Side-chain swaps in a minibinder against Trichoplusia ni galectin

The starting design is a 63-residue minibinder built from β-strands, modelled against the edge of a β-sheet in its target, a galectin from Trichoplusia ni. All structures and outcomes here are computed predictions rather than measurements, and real binding may differ.

Target sequence: MEGTRSEEPYSVQLNGNVSRAPPWPRPRSSNEKMFLIPKQLDVEDKIIISCRLRDDPSEFKIGLATGYDQPDYNNLACQFEMLLKEQDKYTVRIISNGQYNDQFGGPASEVYGGNKNTFFRMEFQIRNRNQMDIFVEESHITSINLMHSLESIRFLTVNGDIDRVVSLNFEFGPSS

Starting binder sequence: EEEVVEIEVSEDVTIVVVIANGEVVGVQPQFRIRDGIVRIIITILIDENGNVKVEVKAYKRKR

The predicted pose of the binder on its target:
């Protein structure tokens, strides 16, 4: 017996009613963007972000942060960092109690095609309770250990030479 | 100067949009998981003018 699928596509224009503001995390600078993850993460969940890079970018960071009403930058489950000028490399790290733990890295050319400065796409996938897969442009680049509980990971953060976030995709639950 | 706008898209989905200096700087969908739903896909598209399009797909367990 085939199950019921429900699709309720929504398109919204920014013209809603201004009301009393709920608590909302506030950017700390014009180079910071942050998004609350709309549901508690669980196994097989995916977060996919597509950004337009600033012209001639020098560096940017995309991460998954703990925290309650704002990201806790001393406790990041993952931080992807791109350094495009003289260093020309990327790193994937965990930050725990302010301590950097570099998990993986390599030359920027492995994950960034240079003059594709219009878009940069990244995916985080919860493989199991102890492991997260990282993809750039749909290619798996590494798997890292989860040193923070899934329940504590609440924010997707964007910092640096990102012009804007173009799309966010959240996939909760198993694919099949 | 920040402005927070709450937009009800359906009875289960509300979008909170944070606007600073005429630009969207944050988008947070809020939703309730209904009984029997096993998979949810949320797609948020933000164009260069700050227009936000949200698509939500929910899947139920087959019988």
């Amino acid at each position: 017996m085939e199950g019921t699928r429900s699709e309720e596509p929504y398109s919204v224009q920014l013209n809603g009613n201004v009301s009393r503001a709920p608590p909302w995390p506030r950017p700390r600078s014009s180079n910071e963007k942050m998004f609350l993850i709309p549901k508690q993460l669980d196994v097989e969940d995916k977060i996919i972000i597509s950004c337009r890079l600033r012209d001639d970018p020098s560096e940017f960071k995309i991460g998954l942060a703990t925290g309650y009403d704002q990201p806790d930058y001393n406790n990041l489950a993952c931080q992807f960092e791109m350094l495009l000028k003289e260093q020309d490399k990327y790193t994937v790290r965990i930050i725990s109690n302010g301590q950097y733990n570099d998990q993986f890295g390599g030359p920027a050319s492995e994950v960034y095609g240079g003059n594709k400065n219009t878009f940069f796409r990244m995916e985080f996938q919860i493989r199991n309770r102890n492991q997260m897969d990282i993809f750039v442009e749909e290619s798996h680049i590494t798997s890292i250990n989860l040193m923070h509980s899934l329940e504590s990971i609440r924010f997707l953060t964007v910092n640096g030479d990102i012009d804007r976030v173009v799309s966010l995709n959240f996939e909760f639950g198993p694919s099949s | 100067e920040e402005e927070v706008v709450e937009i009800e898209v359906s009875e289960d989905v509300t979008i909170v949009v944070v606007i600073a200096n005429g630009e969207v700087v944050g988008v947070q969908p809020q939703f309730r998981i209904r009984d029997g739903i096993v998979r949810i896909i949320i797609t948020i598209l933000i164009d260069e003018n700050g227009n936000v399009k949200v698509e939500v797909k929910a899947y139920k367990r087959k019988r």

The binder's fourth strand extends the target's sheet: Ile40, Ile42, Ile44 and Ile46 form backbone hydrogen bonds with target Phe172, Phe170, Leu168 and Val166, respectively. Binder Arg39 adds a salt bridge to target Glu171. On the binder's third strand, Gln28 rests against target Trp24 and Leu36, and Pro29 against target Pro38. Each design is made from and compared with the reference, the best design so far, initially this one.

1. Valine 4 goes to asparagine, valine 16 to tyrosine, and isoleucine 44 and valine 56 to histidine. Probably, these swaps leave the binder holding the target less tightly. His44 keeps its backbone bond to target Leu168 but sets a polar ring against that leucine and Phe170, a plausible cost. His56 loses target Tyr10. The pose shifts, and Tyr16 leaves target Trp24 for Ser11, Gln13, Ser19 and Ala21.

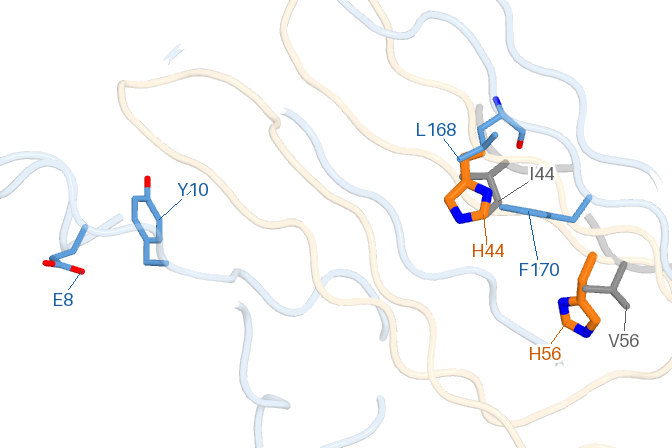
Isoleucine 44 and valine 56 to histidine, with old side chains gray, new ones orange, and target Glu8, Tyr10, Leu168 and Phe170 blue. Dashes in these pictures mark polar contacts in a single prediction; the discussion ignores those that don't recur across predictions.

2. Swapping isoleucine 7 to lysine and aspartate 35 to proline is expected to improve binding. Position 7 moves from target Gly16 to Leu14, which lysine's long hydrocarbon stem may suit. Pro35 has no steady partner but could stiffen its loop. Binder Ile40 and Ile44 gain packing against target Phe172 and Phe170. Both swaps enter the reference.

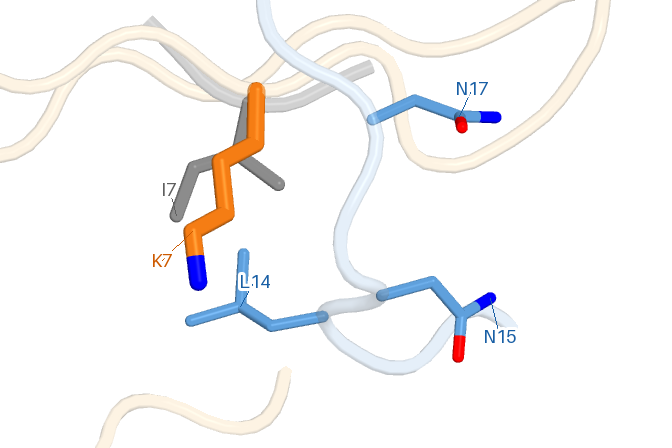
Isoleucine 7 to lysine near target Leu14, Asn15 and Asn17, with the old binder overlaid on the new pose.

3. With glycine 26 to tyrosine, phenylalanine 31 to tyrosine, isoleucine 33 to glutamine and lysine 60 to valine, the complex is likely tighter than with the reference. Where glycine only grazed the target, Tyr26 lies against its Trp24, Pro25, Met34 and Leu36. The pose shifts, and backbone bonds form from binder Val27 to target Met34 and Leu36, and from binder Tyr31 to target Pro38. Filling a hydrophobic patch from the third strand is an appealing explanation, though no swap is isolated. All four carry forward.

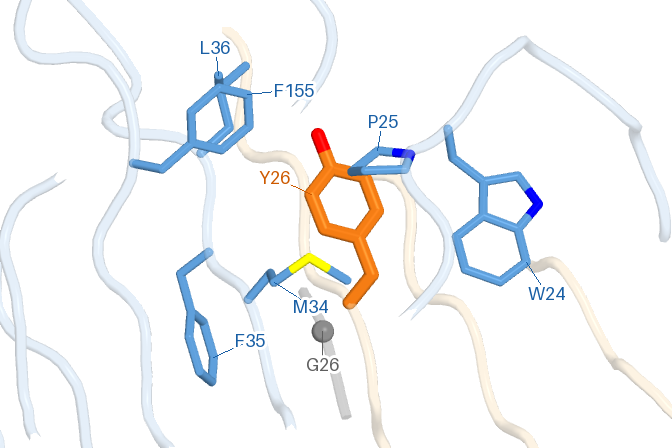
Glycine 26 to tyrosine among target Trp24, Pro25, Met34 and Leu36.

4. Valine 5 goes to leucine and valine 60 to lysine. Probably, the binder holds the target about as tightly. Loop position 5 trades one glancing contact for another, and Lys60 reaches target Glu7 without evident benefit. The reference remains design 3.

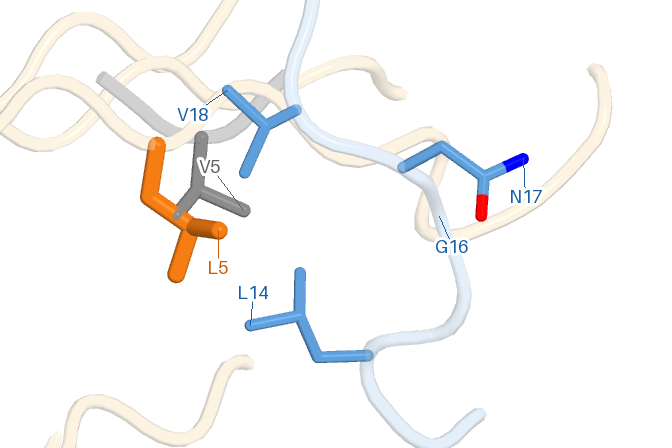
Valine 5 to leucine near target Leu14, Gly16, Asn17 and Val18.

5. Swapping glutamate 6 to glutamine, arginine 39 to isoleucine, isoleucine 44 to alanine and glutamate 48 to phenylalanine is expected to weaken binding greatly. The binder cannot be placed reliably, so only the old contacts offer clues. Isoleucine cannot replace Arg39's salt bridge to target Glu171, and alanine, a poorer strand former, may undermine the pairing with target Leu168.

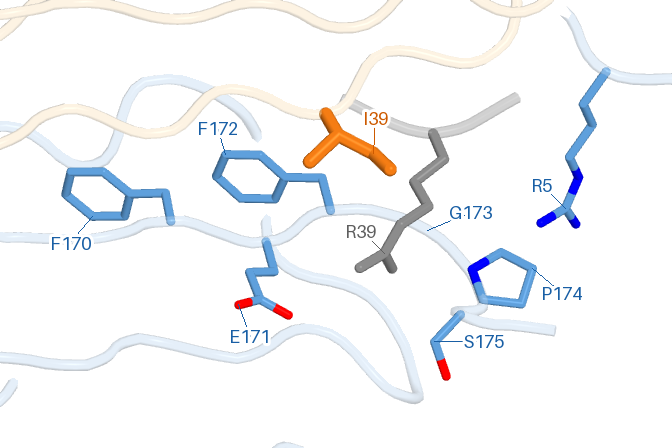
Arginine 39 to isoleucine, overlaid on the earlier pose beside target Glu171, Gly173, Pro174 and Ser175.

6. With valine 16 to tyrosine, tyrosine 26 to phenylalanine, aspartate 47 to tyrosine and tyrosine 59 to phenylalanine, the complex is likely looser than with the reference. Phe26 keeps most of its patch but loses target Leu36, Phe59 loses target Arg5, and binder Arg39 drops its hydrogen bond to target Gly173. Tyr16's new contact with target Pro22 apparently does not compensate.

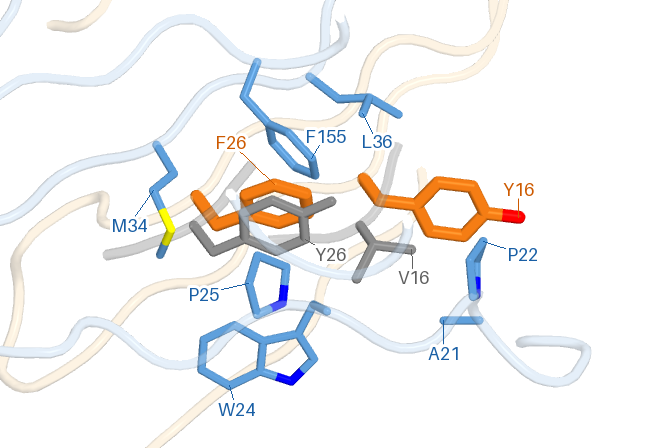
Tyrosine 26 to phenylalanine and valine 16 to tyrosine, with target Pro22, Trp24, Met34 and Leu36.

7. Isoleucine 44 goes to leucine and valine 54 to threonine. Probably, binding stays about as tight. Leu44 retains the backbone bond to target Leu168 and also leans on that residue, suggesting that another large aliphatic side chain serves here. The shifted pose gains backbone bonds to target Tyr10 and Val12 but loses Arg39's contacts with target Gly173 and Pro174. Neither swap is kept.

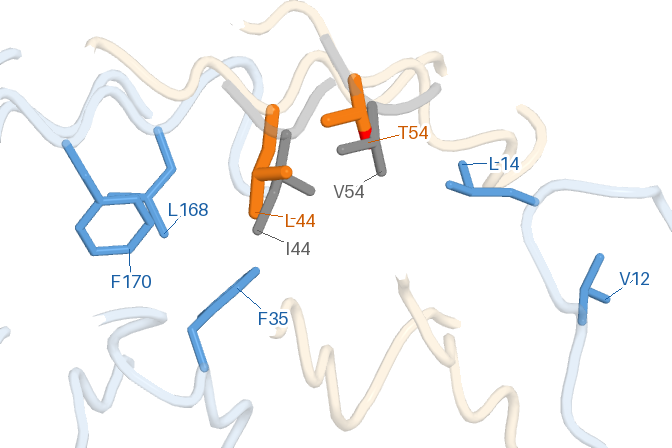
Isoleucine 44 to leucine and valine 54 to threonine, with target Leu14, Phe35, Leu168 and Phe170.

8. Swapping tyrosine 31 to asparagine and valine 60 to glutamate is expected to weaken binding. Tyr31 bonded to the backbone of target Pro38 and lay against Lys39, whereas neither new residue holds a contact. As the pose shifts, binder Val27 also loses its bond to target Met34, so the loop change may disturb the neighboring strand.

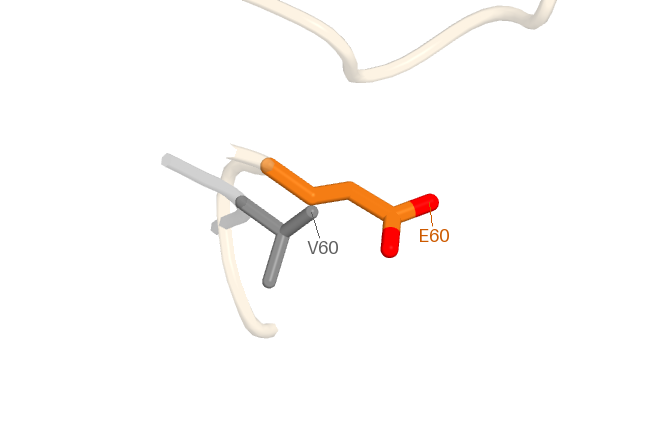
Valine 60 to glutamate, with the old binder overlaid on the new pose and no target residue near enough to draw.

9. With valine 27 to alanine, aspartate 47 to asparagine and valine 54 to alanine, the complex is likely much looser than with the reference. The swapped positions' contacts hardly explain this: Ala27 keeps its backbone bonds and still meets target Phe35. Alanines may destabilize the binder's third and fifth strands. Elsewhere, binder Ile46 loses packing against target Phe35 and Arg164, and binder Glu23 approaches the like-charged target Asp163.

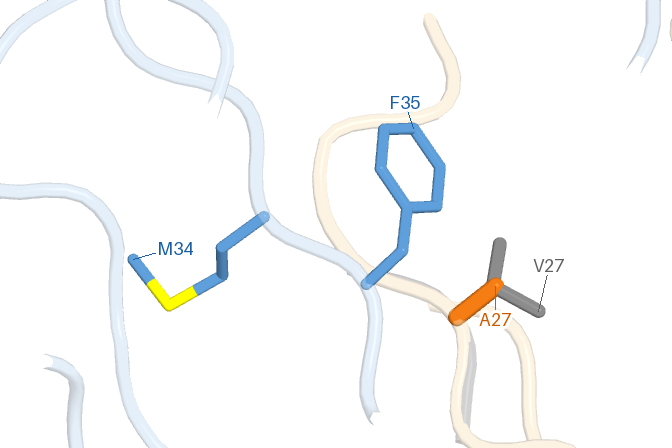
Valine 27 to alanine beside target Met34 and Phe35.

10. Valine 5 goes to tyrosine, proline 29 to tryptophan, valine 52 to isoleucine and tyrosine 59 to asparagine. Probably, these swaps leave the binder holding the target far less tightly. Trp29 loses target Leu36, and Asn59 trades target Arg5 for a hydrogen bond to Ser6. Yet Tyr5 settles against target Asn15 through Asn17, and Ile52 pairs with target Leu14. The contacts do not account for so large a drop.

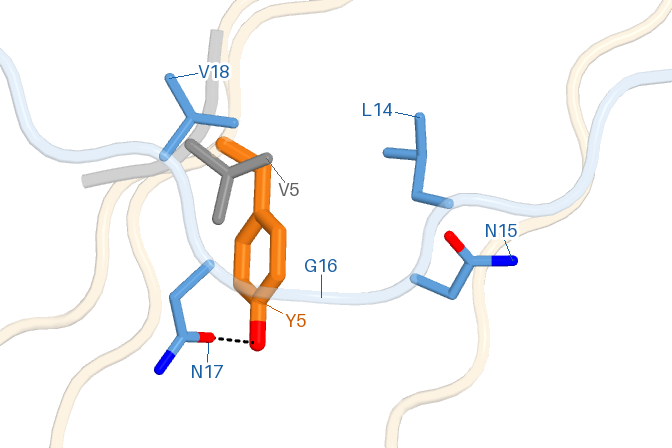
Valine 5 to tyrosine alongside target Leu14 through Val18.

11. Swapping valine 27 to alanine, isoleucine 46 to valine and valine 54 to alanine is expected to weaken binding sharply. The shorter Val46 keeps its backbone bonds but no longer presses against target Phe35 or Arg164. Binder Glu23 again nears target Asp163. Design 9 shares both alanines and a similar outcome, which casts suspicion on that pair without separating them.

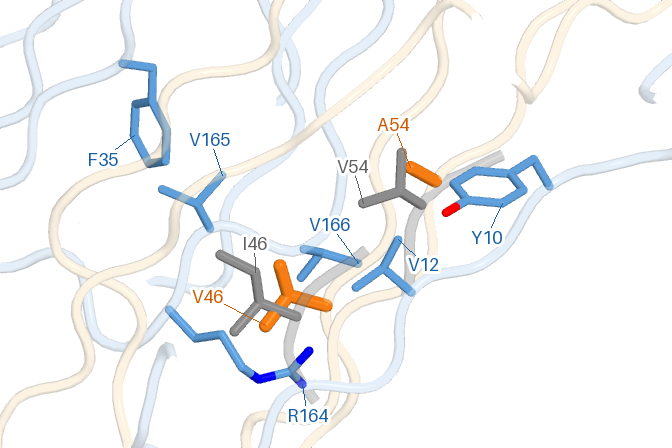
Isoleucine 46 to valine and valine 54 to alanine, with target Val12, Phe35, Arg164 and Val166.

12. With tyrosine 26 to valine, arginine 39 to glutamine and tyrosine 59 to asparagine, the complex is likely looser than with the reference. Val26 meets target Pro27 and Met34 but gives up Trp24, Pro25 and Leu36. Neutral Gln39 forfeits the salt bridge to target Glu171. These losses seem to outweigh new backbone bonds between the binder's C-terminal end and target Gly3 and Arg5.

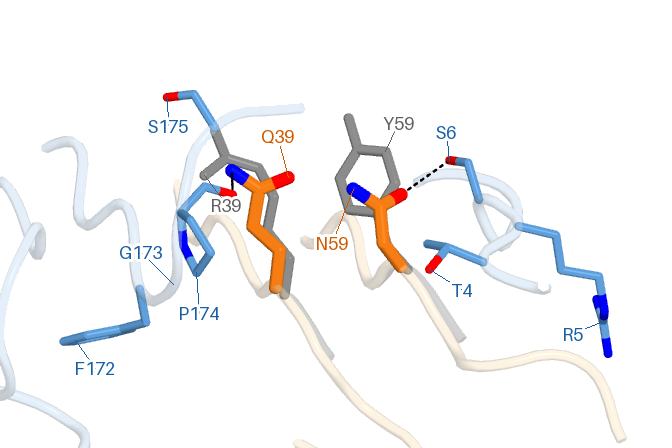
Arginine 39 to glutamine and tyrosine 59 to asparagine, with target Arg5, Ser6, Gly173 and Pro174.

13. Valine 4 goes to tyrosine, glutamate 23 to glutamine and valine 56 to isoleucine. Probably, the binder holds on about as tightly. The pose shifts, position 4 loses a backbone bond to target Ser19, and position 23 loses a salt bridge to target Lys33. Neither interaction appears essential. Design 3 remains the reference.

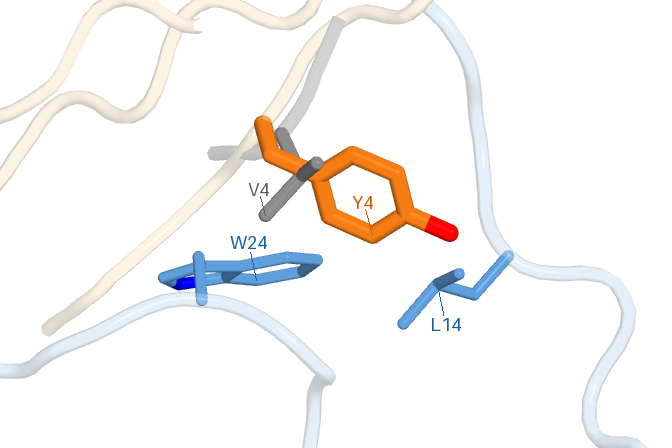
Valine 4 to tyrosine with target Leu14 and Trp24, the old binder overlaid on the new pose.

14. Swapping valine 5 to serine, proline 29 to valine and lysine 62 to glutamate is expected to improve binding. Direct contacts do not explain it: Ser5 and Glu62 have no steady partners, and Val29 touches the target less than proline did. Valine may let the third strand adopt a more regular shape. In the shifted pose, binder Ile40 gains target Lys39 and binder Ile44 gains target Phe35, although Arg39's salt bridge lapses. All three swaps enter the reference.

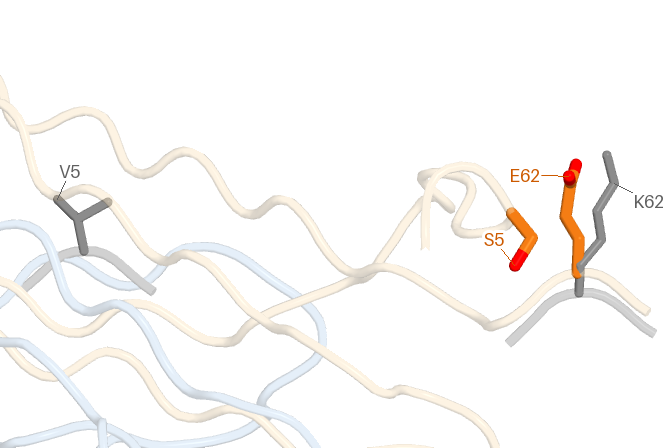
Valine 5 to serine and lysine 62 to glutamate, with the old binder overlaid on the new pose and no target residue within drawing range.

15. With valine 25 to histidine, glutamine 28 to tryptophan, tyrosine 31 to methionine and leucine 45 to phenylalanine, the complex is likely looser than with the reference. His25 adds target Ser30 and Glu32, Trp28 adds target Pro22, and Phe45 stays on target Ser167. Met31 has no lasting contact, and binder Ile44 loses target Phe35. The extra bulk may disturb how the strands sit.

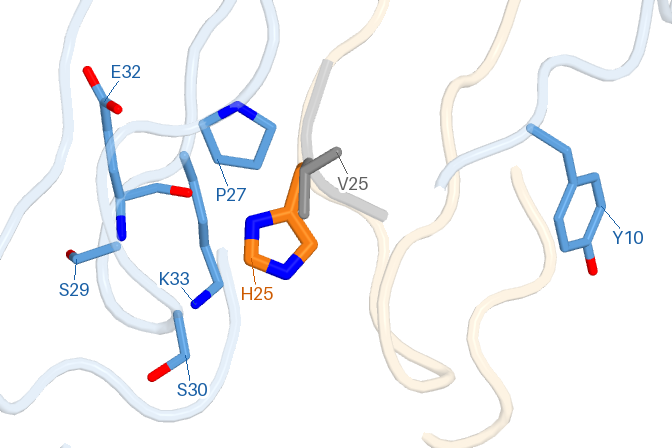
Valine 25 to histidine near target Pro27, Ser30, Glu32 and Lys33.

16. Valine 13 goes to glutamate, valine 24 to threonine and tyrosine 26 to phenylalanine. Probably, these swaps leave the binder less tightly bound. The contacts give no clear reason: positions 13 and 24 still only brush the target, Phe26 keeps its patch and adds target Phe155, and the shifted pose restores Arg39's salt bridge. The missing hydroxyl or the two more polar side chains could be responsible.

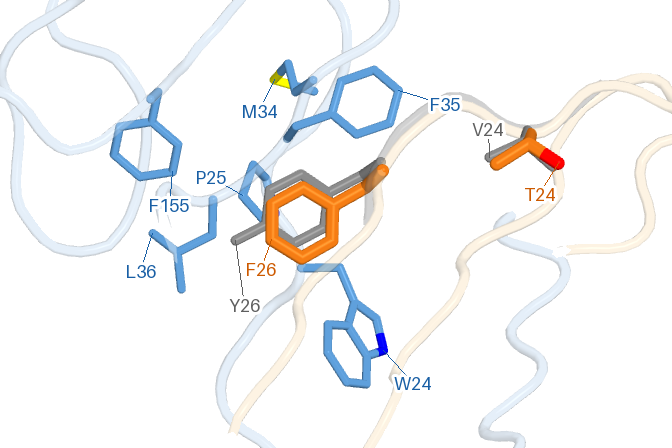
Tyrosine 26 to phenylalanine and valine 24 to threonine, with target Trp24, Met34, Leu36 and Phe155.

17. Swapping isoleucine 15 to lysine, asparagine 21 to valine, tyrosine 26 to leucine and glutamate 48 to serine is expected to weaken binding greatly. Lys15, on the second strand, loses the backbone bond to target Asn15. Leu26 keeps target Trp24 and Leu36 but not Pro25 or Met34, while Val21 reaches target Trp24. Target Met34 gains a backbone bond to binder Glu23 and loses one to Val27, suggesting that the third strand slips out of register.

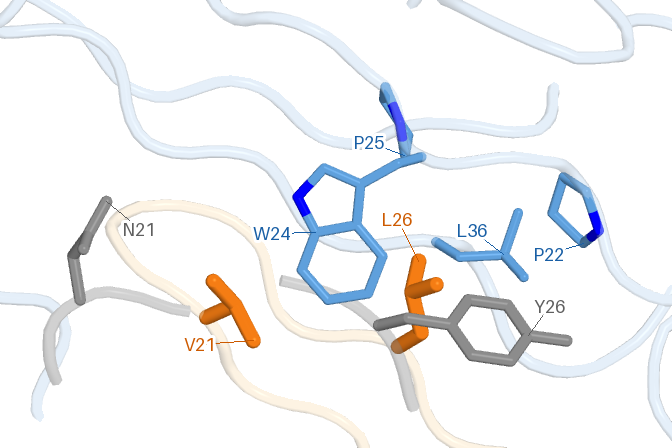
Tyrosine 26 to leucine and asparagine 21 to valine near target Pro22, Trp24, Pro25 and Leu36, with the old binder overlaid on the new pose.

18. With valine 24 to leucine, isoleucine 41 to lysine, isoleucine 42 to proline and isoleucine 44 to alanine, the complex is likely far looser than with the reference. No trustworthy placement emerges. Ile42 paired with target Phe170, and proline, lacking an amide hydrogen, would plausibly break that pairing. Ala44 also removes most of the side chain that met target Phe35 and Leu168.

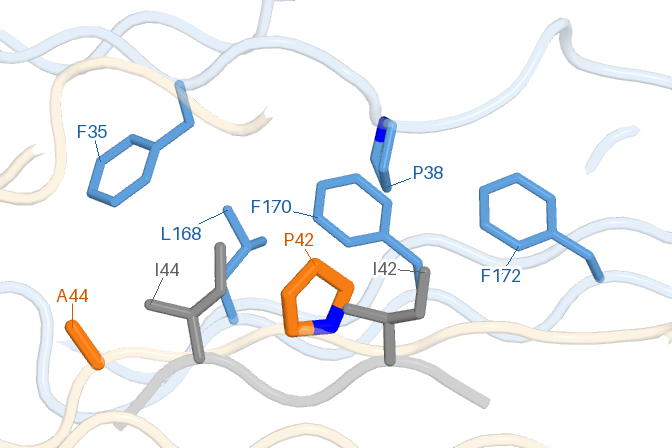
Isoleucine 42 to proline and isoleucine 44 to alanine, overlaid on the earlier pose with target Phe35, Pro38, Leu168 and Phe170.

Design 14 is the best overall, with a confidently modelled interface and predicted binding far better than the start's. It combines the swaps of designs 2, 3 and 14: Ser5, Lys7, Tyr26, Val29, Tyr31, Gln33, Pro35, Val60 and Glu62.

Final binder sequence: EEEVSEKEVSEDVTIVVVIANGEVVYVQVQYRQRPGIVRIIITILIDENGNVKVEVKAYVRER

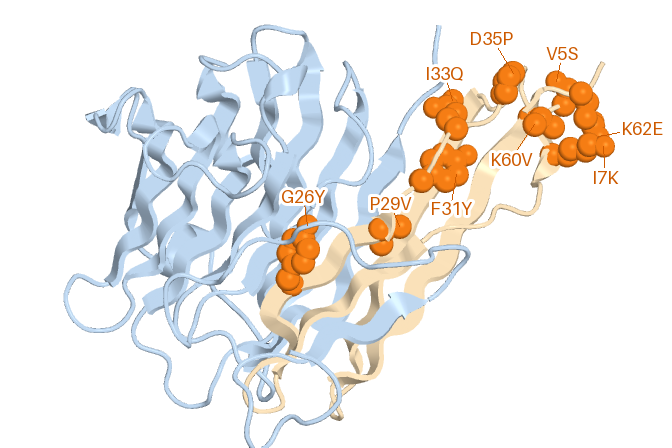
The whole final complex, with the target pale blue, the binder pale orange and side chains that differ from the start as orange spheres.

The predictions favor a binder that pairs with two stretches of target backbone: binder positions 40, 42, 44 and 46 along target Val166 to Phe172, and binder Val25 and Val27 along target Met34 to Leu36. Because swaps always come in groups, side-chain preferences are inferences. The fourth strand appears to need large aliphatic residues, with Ile44 and Ile46 covering target Phe35 and leucine tolerated at 44. At binder position 26, tyrosine is favored against target Trp24, Pro25, Met34 and Leu36; every design replacing it with phenylalanine, leucine or valine is predicted to be weaker. The best design also has valine at 29 and keeps Tyr31 and Arg39, though Arg39's salt bridge seems dispensable.

The predictions argue against proline at binder position 42, alanine or histidine at 44, and alanines together at 27 and 54. They also give little support to adding bulky rings merely to touch more of the target: well-seated strands and a filled hydrophobic patch seem to matter more.